# Side-chain recognition in a minibinder for a phage-related protein

The target is a phage-related protein from Desulfovibrio gilichinskyi, and the binder is a 71-residue minibinder.

Target sequence: MIIPNPSILLTPLPKHMRLRTKTSCRYGKFTMIKPMSVNQRQLFWVGTSLKDLLGQPVEVRQCVGYALHVVQDGRTPENAKAFKQGGSGVIEISIDHDTDTFRTMYVAKLDKGVYVLQSFQMKSKSGKATPKADIDKIQARYKETLKADKE

Starting binder: DEESKENLEEVYKMLIKAANKVKSPEVKKILEDQADQVLKRIKSGKVHEKILSLNSGGLLYALYGISPEEQ

The predicted pose of the binder on its target:
Amino acid sequence: MIIPNPSILLTPLPKHMRLRTKTSCRYGKFTMIKPMSVNQRQLFWVGTSLKDLLGQPVEVRQCVGYALHVVQDGRTPENAKAFKQGGSGVIEISIDHDTDTFRTMYVAKLDKGVYVLQSFQMKSKSGKATPKADIDKIQARYKETLKADKE
Amino acid sequence: DEESKENLEEVYKMLIKAANKVKSPEVKKILEDQADQVLKRIKSGKVHEKILSLNSGGLLYALYGISPEEQ
Repeated sequence: MIIPNPSILLTPLPKHMRLRTKTSCRYGKFTMIKPMSVNQRQLFWVGTSLKDLLGQPVEVRQCVGYALHVVQDGRTPENAKAFKQGGSGVIEISIDHDTDTFRTMYVAKLDKGVYVLQSFQMKSKSGKATPKADIDKIQARYKETLKADKE
Repeated sequence: DEESKENLEEVYKMLIKAANKVKSPEVKKILEDQADQVLKRIKSGKVHEKILSLNSGGLLYALYGISPEEQ
């Protein structure tokens, strides 16, 4: 007697069928977070970066918010990459949502806390290279954070 | 300038919207206090400052959008 191959009978649904309404990150549940009660680093929003993030799809900004929470705890989110074009220590968080790509730039190696420099939707379909206009804005805001952090 | 004020006004509205959606009274109060900080900046005319310092815990909840009842 031969038992049928269990992997054929138990094949999970393809990922594209499970994830198209969600972003590239997951939340199973919240843990209540007490502000000011931990050694969590402060979070600063440069220029219009907060407004720009809050204008993005709710799934994207939730993922970015969780990633920034991880950064405030002194850790690096899994989808974070160095973005040296913006300045030393600038990090990019990239979130795919449906057919769009959203990027958020921050710096966390400074003394006072984590500074969010910019958050935006990629203008091109490929989403590989950050547009020069956004690089220029990130660089300008990075200079502002260096000054603000030393005050 | 008007861009800086518009920026702060939108932030204020989003913080209040998030505060009205959360179930936890503690988180709601945090978000309302942060919204009040932004409103005070608007009313005082200090809209030209380029860096906002908002309480990190409450802002993470606002970026989550909705706090489930089973926090």

The site combines a target strand (L43 to V46), helical surfaces around L50 and G65, and loops bearing I33, M36 and Q40. The binder's first helix lies against target L50, K51 and L54, a binder loop pairs with target W45 and G47 through backbone hydrogen bonds, and the binder's third helix reaches target G65.

All structures and outcomes here come from computation, not from an assay. Each mutant carries substitutions in the binder and is compared with the reference, the best design up to that point.

## V to I at position 11, H to N at 48, L to P at 60

Set against the starting design, this mutant is predicted to bind less well. The pose shifts, and binder I11 keeps target L50 but loses K51. Binder P60 meets only target G65, as leucine did, and position 48 stays off the interface. The starting design remains the reference.

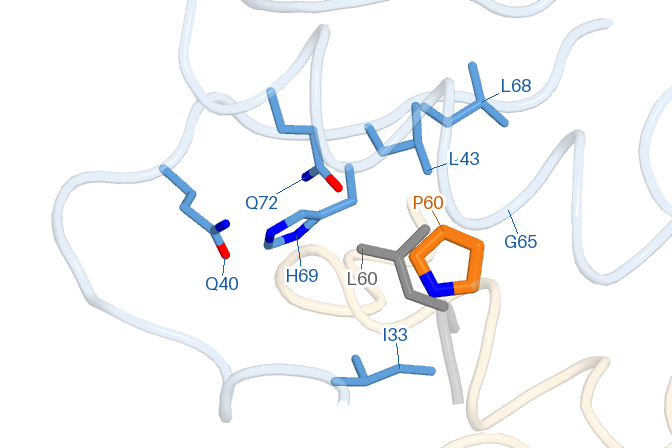
L to P at position 60 near target G65, L68 and H69, with the old side chain gray, the new one orange and target residues blue. In every panel, a dashed line is a polar contact in that particular model; the text counts only contacts that most of the models share.

## L to P at position 60, S to P at 67

Engineered into the reference, this pair tightens predicted binding. In a shifted pose, binder P60 now nestles against target L43, L68 and H69 as well as G65, while binder P67 grazes target V58. Proline's compact, nonpolar ring may suit this patch, though the preceding mutant shows that it does not guarantee the fit. Both prolines are carried forward.

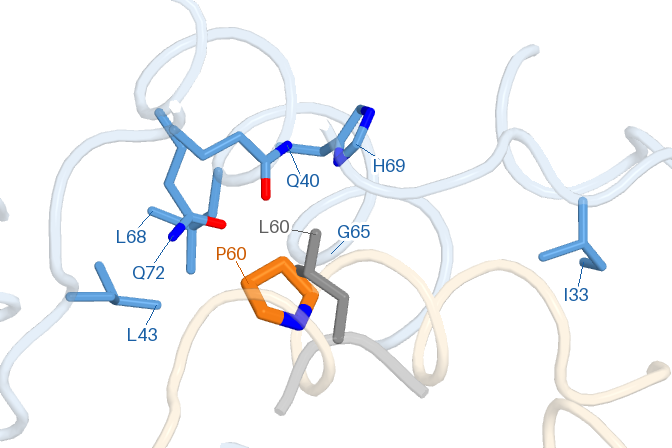
L to P at position 60 among target L43, G65, L68 and H69.

## V to I at position 11, V to I at 27, G to K at 57

Given these substitutions, the binder is expected to be a far looser partner. Binder I11 loses target K51, position 27 remains out of contact, and binder K57 finds no steady partner where glycine brushed target M36, Q40 and Q72. As the pose moves, binder P60 leaves target L43.

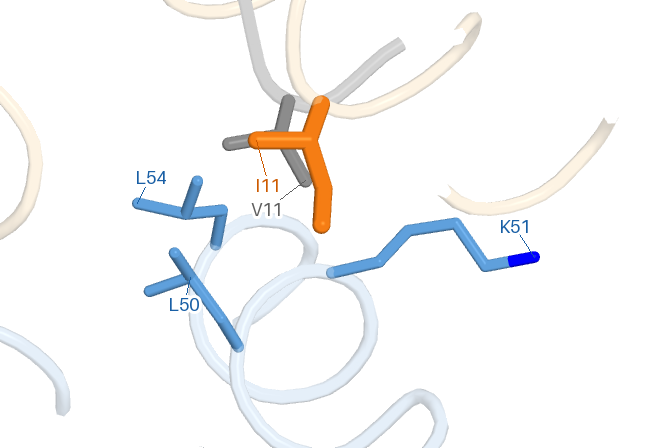
V to I at position 11 beside target L50, K51 and L54.

## V to I at position 11, G to K at 57

Computed for this pair: much weaker binding. Binder I11 now keeps target K51 but loses L50, and binder K57 again lacks a partner. The substitution at 27 is therefore not needed for the decline. The reference stands.

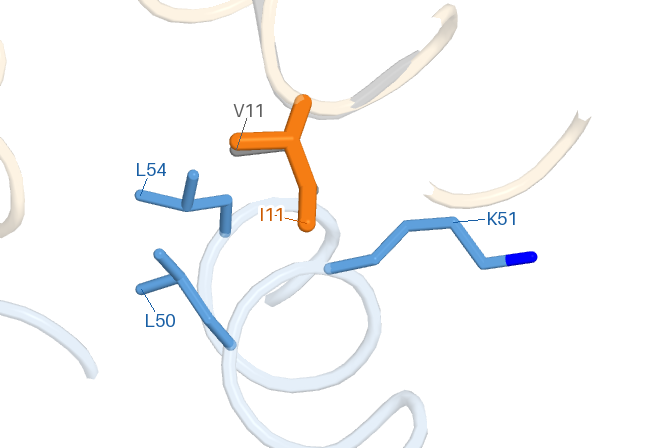
V to I at position 11 with target L50, K51 and L54.

## K to E at position 5, K to Y at 21, Y to D at 64

Compared with the reference, this mutant's predicted binding is far worse. Positions 5 and 21 lie off the interface. Binder D64 trades tyrosine's packing against target Y66 for a hydrogen bond to target Q62, and the pose shifts. A small carboxylate is plausibly a poor replacement for that broad ring.

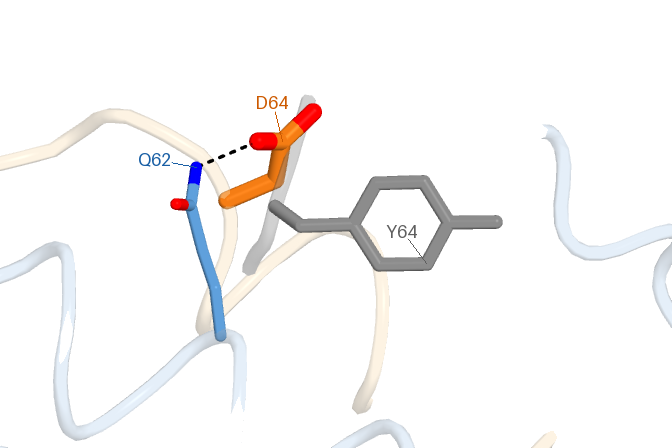
Y to D at position 64 near target Q62, with the old binder superimposed on the new pose.

## P to E at position 60, Y to K at 64

Together these substitutions greatly loosen modelled binding. Binder E60 only skims target G65, Y66 and H69, giving up the leucines that proline reached. Binder K64 moves from target Y66 to Q62. Charged groups are costly to strip of water, which may disfavor either residue here.

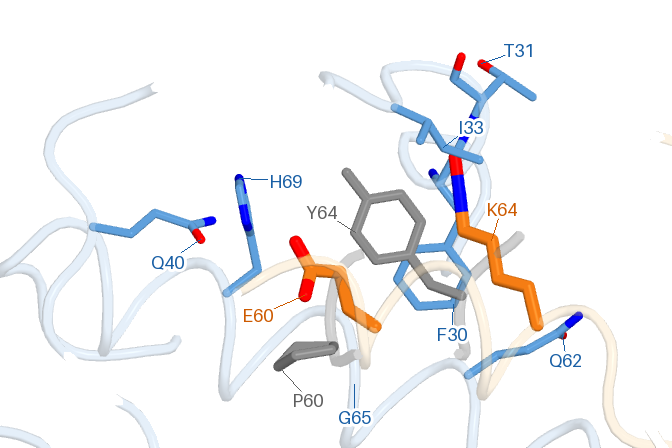
P to E at position 60 and Y to K at 64 near target Q62, G65 and H69.

## G to A at position 58, P to A at 60

With these alanines, the target is predicted to find the binder a much looser partner. Binder A58 and A60 leave their former neighbors and merely brush target I8 and L10. Either the lost proline ring or a methyl group added at glycine could cause this displacement.

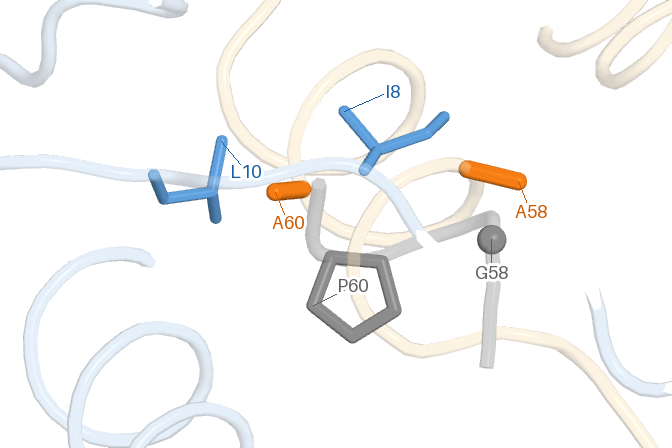
G to A at position 58 and P to A at 60 near target I8 and L10, with the old binder overlaid on the new pose.

## V to I at position 11, A to L at 18, G to K at 57

Computed for this trio: tighter binding. Binder I11 holds both target L50 and K51, as valine did. Binder K57 goes well beyond glycine's light contacts: it hydrogen-bonds to the backbone of target V38 and Q40, lies along Q40 and Q42, and bonds through its own backbone to Q72. Lysine's long chain and terminal amine suit a loop offering carbonyl oxygens.

Only A to L at position 18 separates this mutant from the much weaker pair at 11 and 57. Binder L18 just reaches target L54 and R61, which alanine did not, so it may act mainly by steadying the binder's fold or pose. All three substitutions enter the reference.

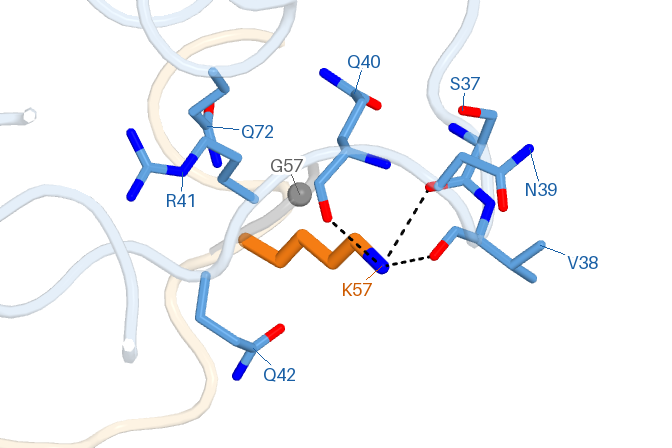
G to K at position 57 beside target V38, Q40, Q42 and Q72.

## E to K at position 6, D to N at 36

Judged against the new reference, this mutant has weaker predicted binding. Neither position contacts the target before or after, yet the pose shifts and binder L52 stops packing against target W45. Any effect appears indirect.

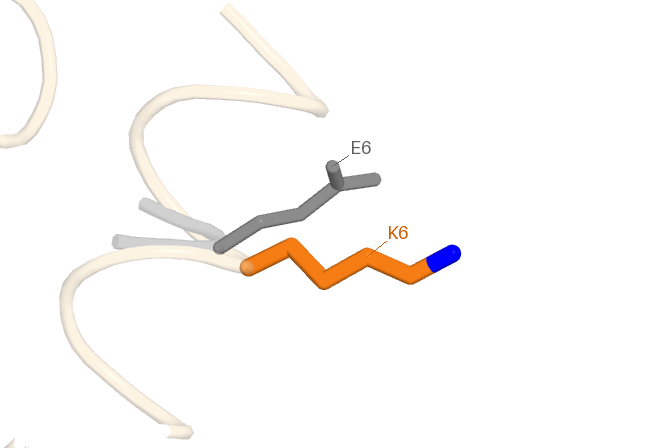
E to K at position 6, with no target residue near enough to show.

## V to I at position 27, D to N at 36, R to K at 41

Built into the reference, these substitutions sharply loosen predicted binding. All three lie in the binder's second helix without target contacts, and contacts do not explain the size of the loss. The substitution at 36 is shared with the preceding mutant but is never tested alone.

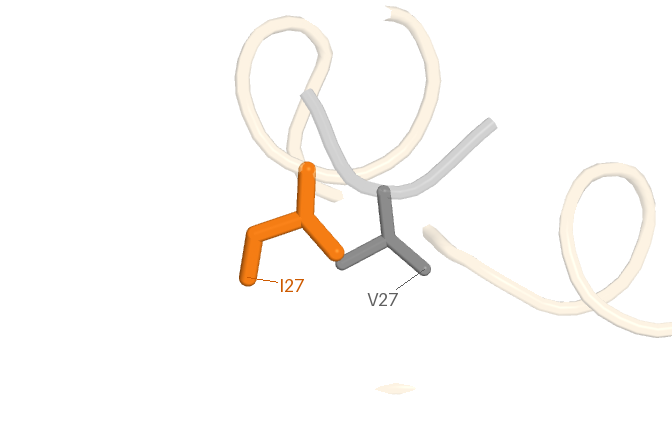
V to I at position 27, with no target residue in range.

## P to S at position 60, Y to F at 64

So altered, the binder is expected to be a far looser partner. Binder S60 hydrogen-bonds to target Q72 and keeps L68 and H69, but loses L43 and G65. Binder F64, lacking the hydroxyl, keeps target Y66 and leaves I33 for Q62, G65 and H69. The new contacts seem not to compensate for those surrendered.

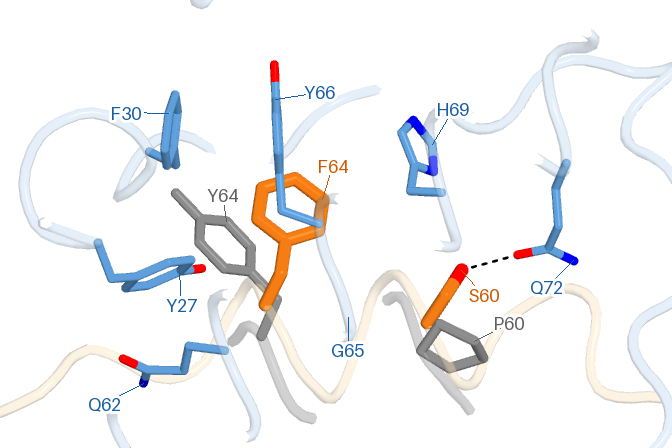
P to S at position 60 and Y to F at 64 near target G65, Y66, H69 and Q72.

## E to K at position 6, R to K at 41

Computed for these lysines: essentially unaltered binding. Neither position touches the target. Their tolerance casts further suspicion on D to N at position 36 in the earlier mutants. The reference is unchanged.

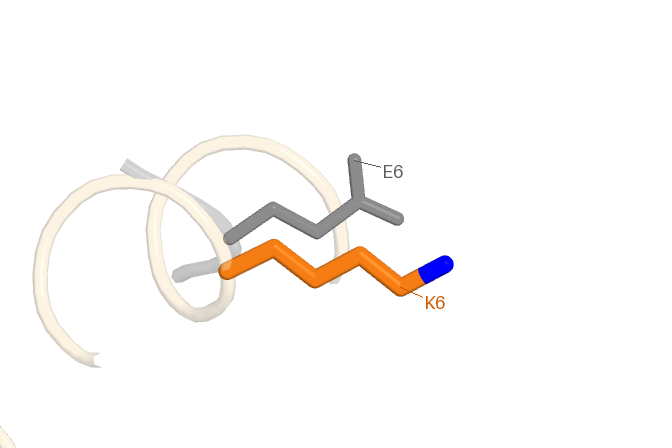
E to K at position 6, too distant for any target residue to appear.

## L to D at position 18, L to K at 54, Y to E at 64

Measured against the reference in the model, this mutant binds far worse. No reliable pose emerges, so its contacts cannot be read. Charges replace binder L18, which bordered target L54 and R61, binder Y64, which covered target I33 and Y66, and the noncontacting binder L54. Both fold and interface may suffer.

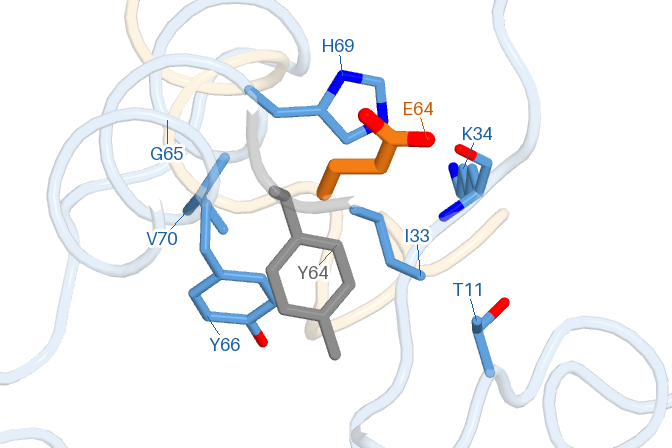
Y to E at position 64 near target I33 and Y66, with the mutant placed in the reference pose.

## K to M at position 50, K to N at 57, P to Y at 68

Introduced together, these substitutions severely loosen predicted binding. The complex is again too uncertain to interpret. Methionine cannot reproduce the salt bridge from binder K50 to target E144, and asparagine lacks the reach of binder K57. Tyrosine also adds bulk where binder P68 skimmed target V58 and Q62.

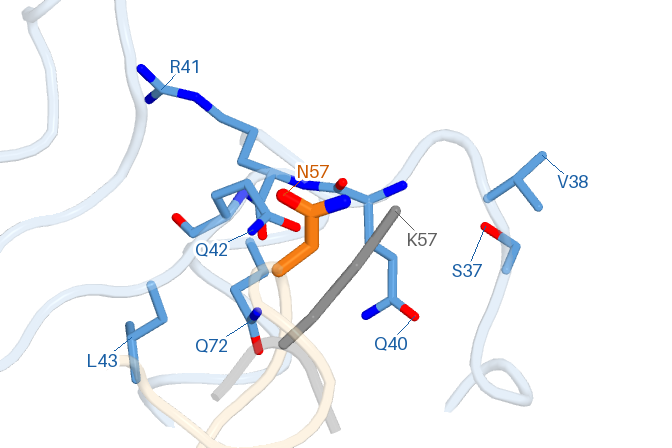
K to N at position 57 near target V38, Q40 and Q42, with the mutant placed in the reference pose.

## L to R at position 54, K to F at 57, P to S at 60

With this trio, the target is predicted to find the binder a looser partner. Binder R54 gains only faint contact with target Q42, L43 and F44. Binder F57 has no amine to bond to the target loop and just brushes Q40 and Q72. Binder S60 again loses target L43 and G65.

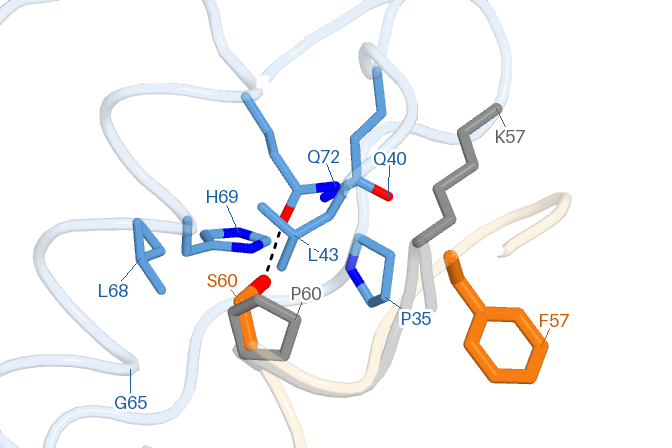
K to F at position 57 and P to S at 60 near target Q40, L43 and Q72.

## R to K at position 41, H to N at 48

Computed for this pair: tighter binding. Neither position contacts the target before or after. Elsewhere, binder M14 regains target K51 while binder S53 loses target F44, so contacts leave the gain unexplained. Both substitutions are carried forward.

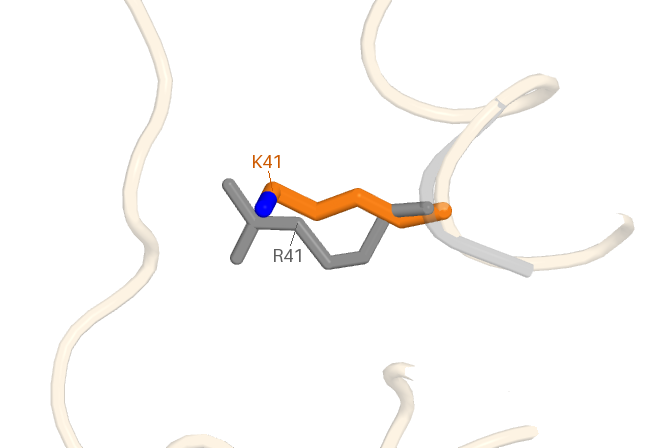
R to K at position 41, with no target residue close by.

## G to N at position 58, L to A at 63

Relative to the updated reference, predicted binding is far worse. Binder N58 grazes target Q40 instead of M36, and binder A63 loses leucine's light contacts, including target L53, L54 and R61. The pose shifts, breaking the bond from binder K57 to target Q40. As with alanine, a side chain at 58 may crowd the fit.

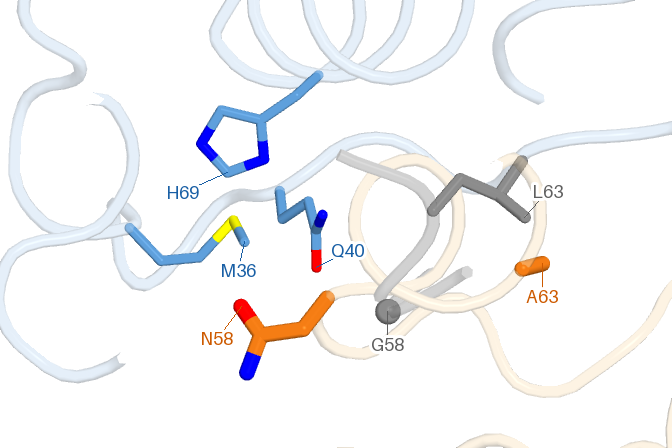
G to N at position 58 and L to A at 63 near target M36, Q40 and H69, with the old binder overlaid on the new pose.

## N to Q at position 7, Y to M at 64

These substitutions roughly preserve modelled binding. Binder Q7 meets target T48 and K51, as asparagine did. Binder M64 retains target I33 and Y66 while exchanging Q62 for G65 and H69, suggesting that a long, nonpolar side chain can stand in for the ring. Neither substitution is kept.

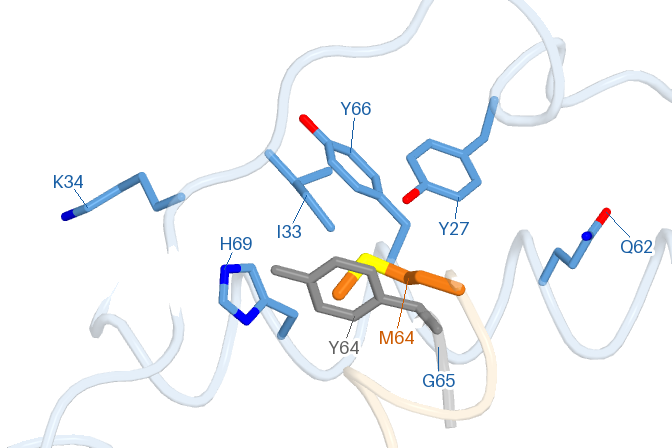
Y to M at position 64 among target I33, G65, Y66 and H69.

## I to Q at position 11, K to Y at 57, I to Y at 66

Carrying these substitutions, the binder is expected to be a much looser partner. Binder Q11 still meets target L50 and K51, but brings an amide to a leucine. Binder Y57 spreads over target M36 and Q40 to Q42 without lysine's hydrogen bonds. Binder Y66 contacts target M32 and loses the backbone bond to target Q62. Any of these could contribute.

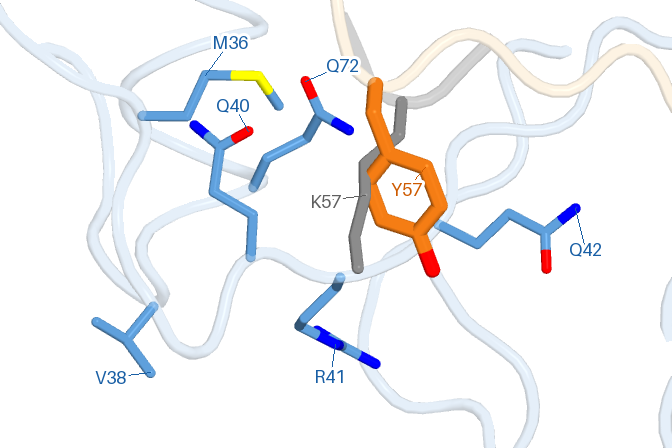
K to Y at position 57 beside target M36, Q40, R41 and Q42.

## What the target wants from a binder

The best design is the mutant that added K41 and N48. It also carries I11, L18, K57, P60 and P67, and is predicted to bind far better than the start, with a confidently modelled interface.

Final binder: DEESKENLEEIYKMLIKLANKVKSPEVKKILEDQADQVLKKIKSGKVNEKILSLNSKGLPYALYGIPPEEQ

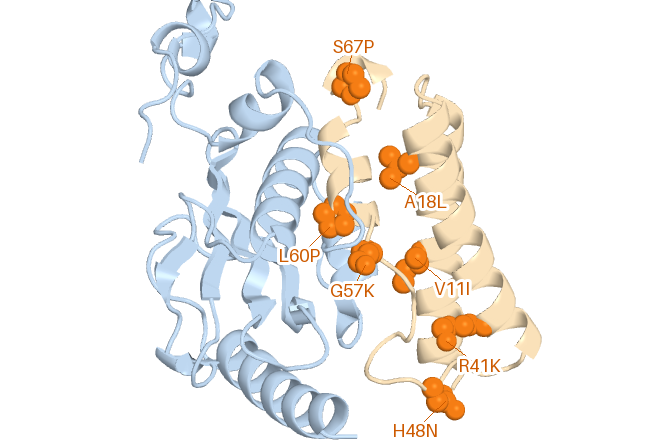
The final complex, with the target pale blue, the binder pale orange and side chains that differ from the start as orange spheres.

The predictions favor nonpolar side chains at binder positions 11, 14 and 15 against target L50, K51 and L54, supported by leucine at 18. They retain the backbone pairing of binder K50 and L52 with target G47 and W45, the salt bridge to target E144, and the packing of binder I51 against target F44, V46 and Y115.

Further along the binder, they favor lysine at 57 for the target's V38 and Q40 backbone, glycine at 58, and proline at 60 against target L43, G65, L68 and H69. At 64, tyrosine or methionine covers target I33 and Y66.

They disfavor charges at 18, 60 and 64, aromatic rings at 57, smaller residues at 60 and 63, and possibly asparagine at 36. These preferences come from combined substitutions and depend on context: I11 and K57 are predicted to serve well only once L18 accompanies them.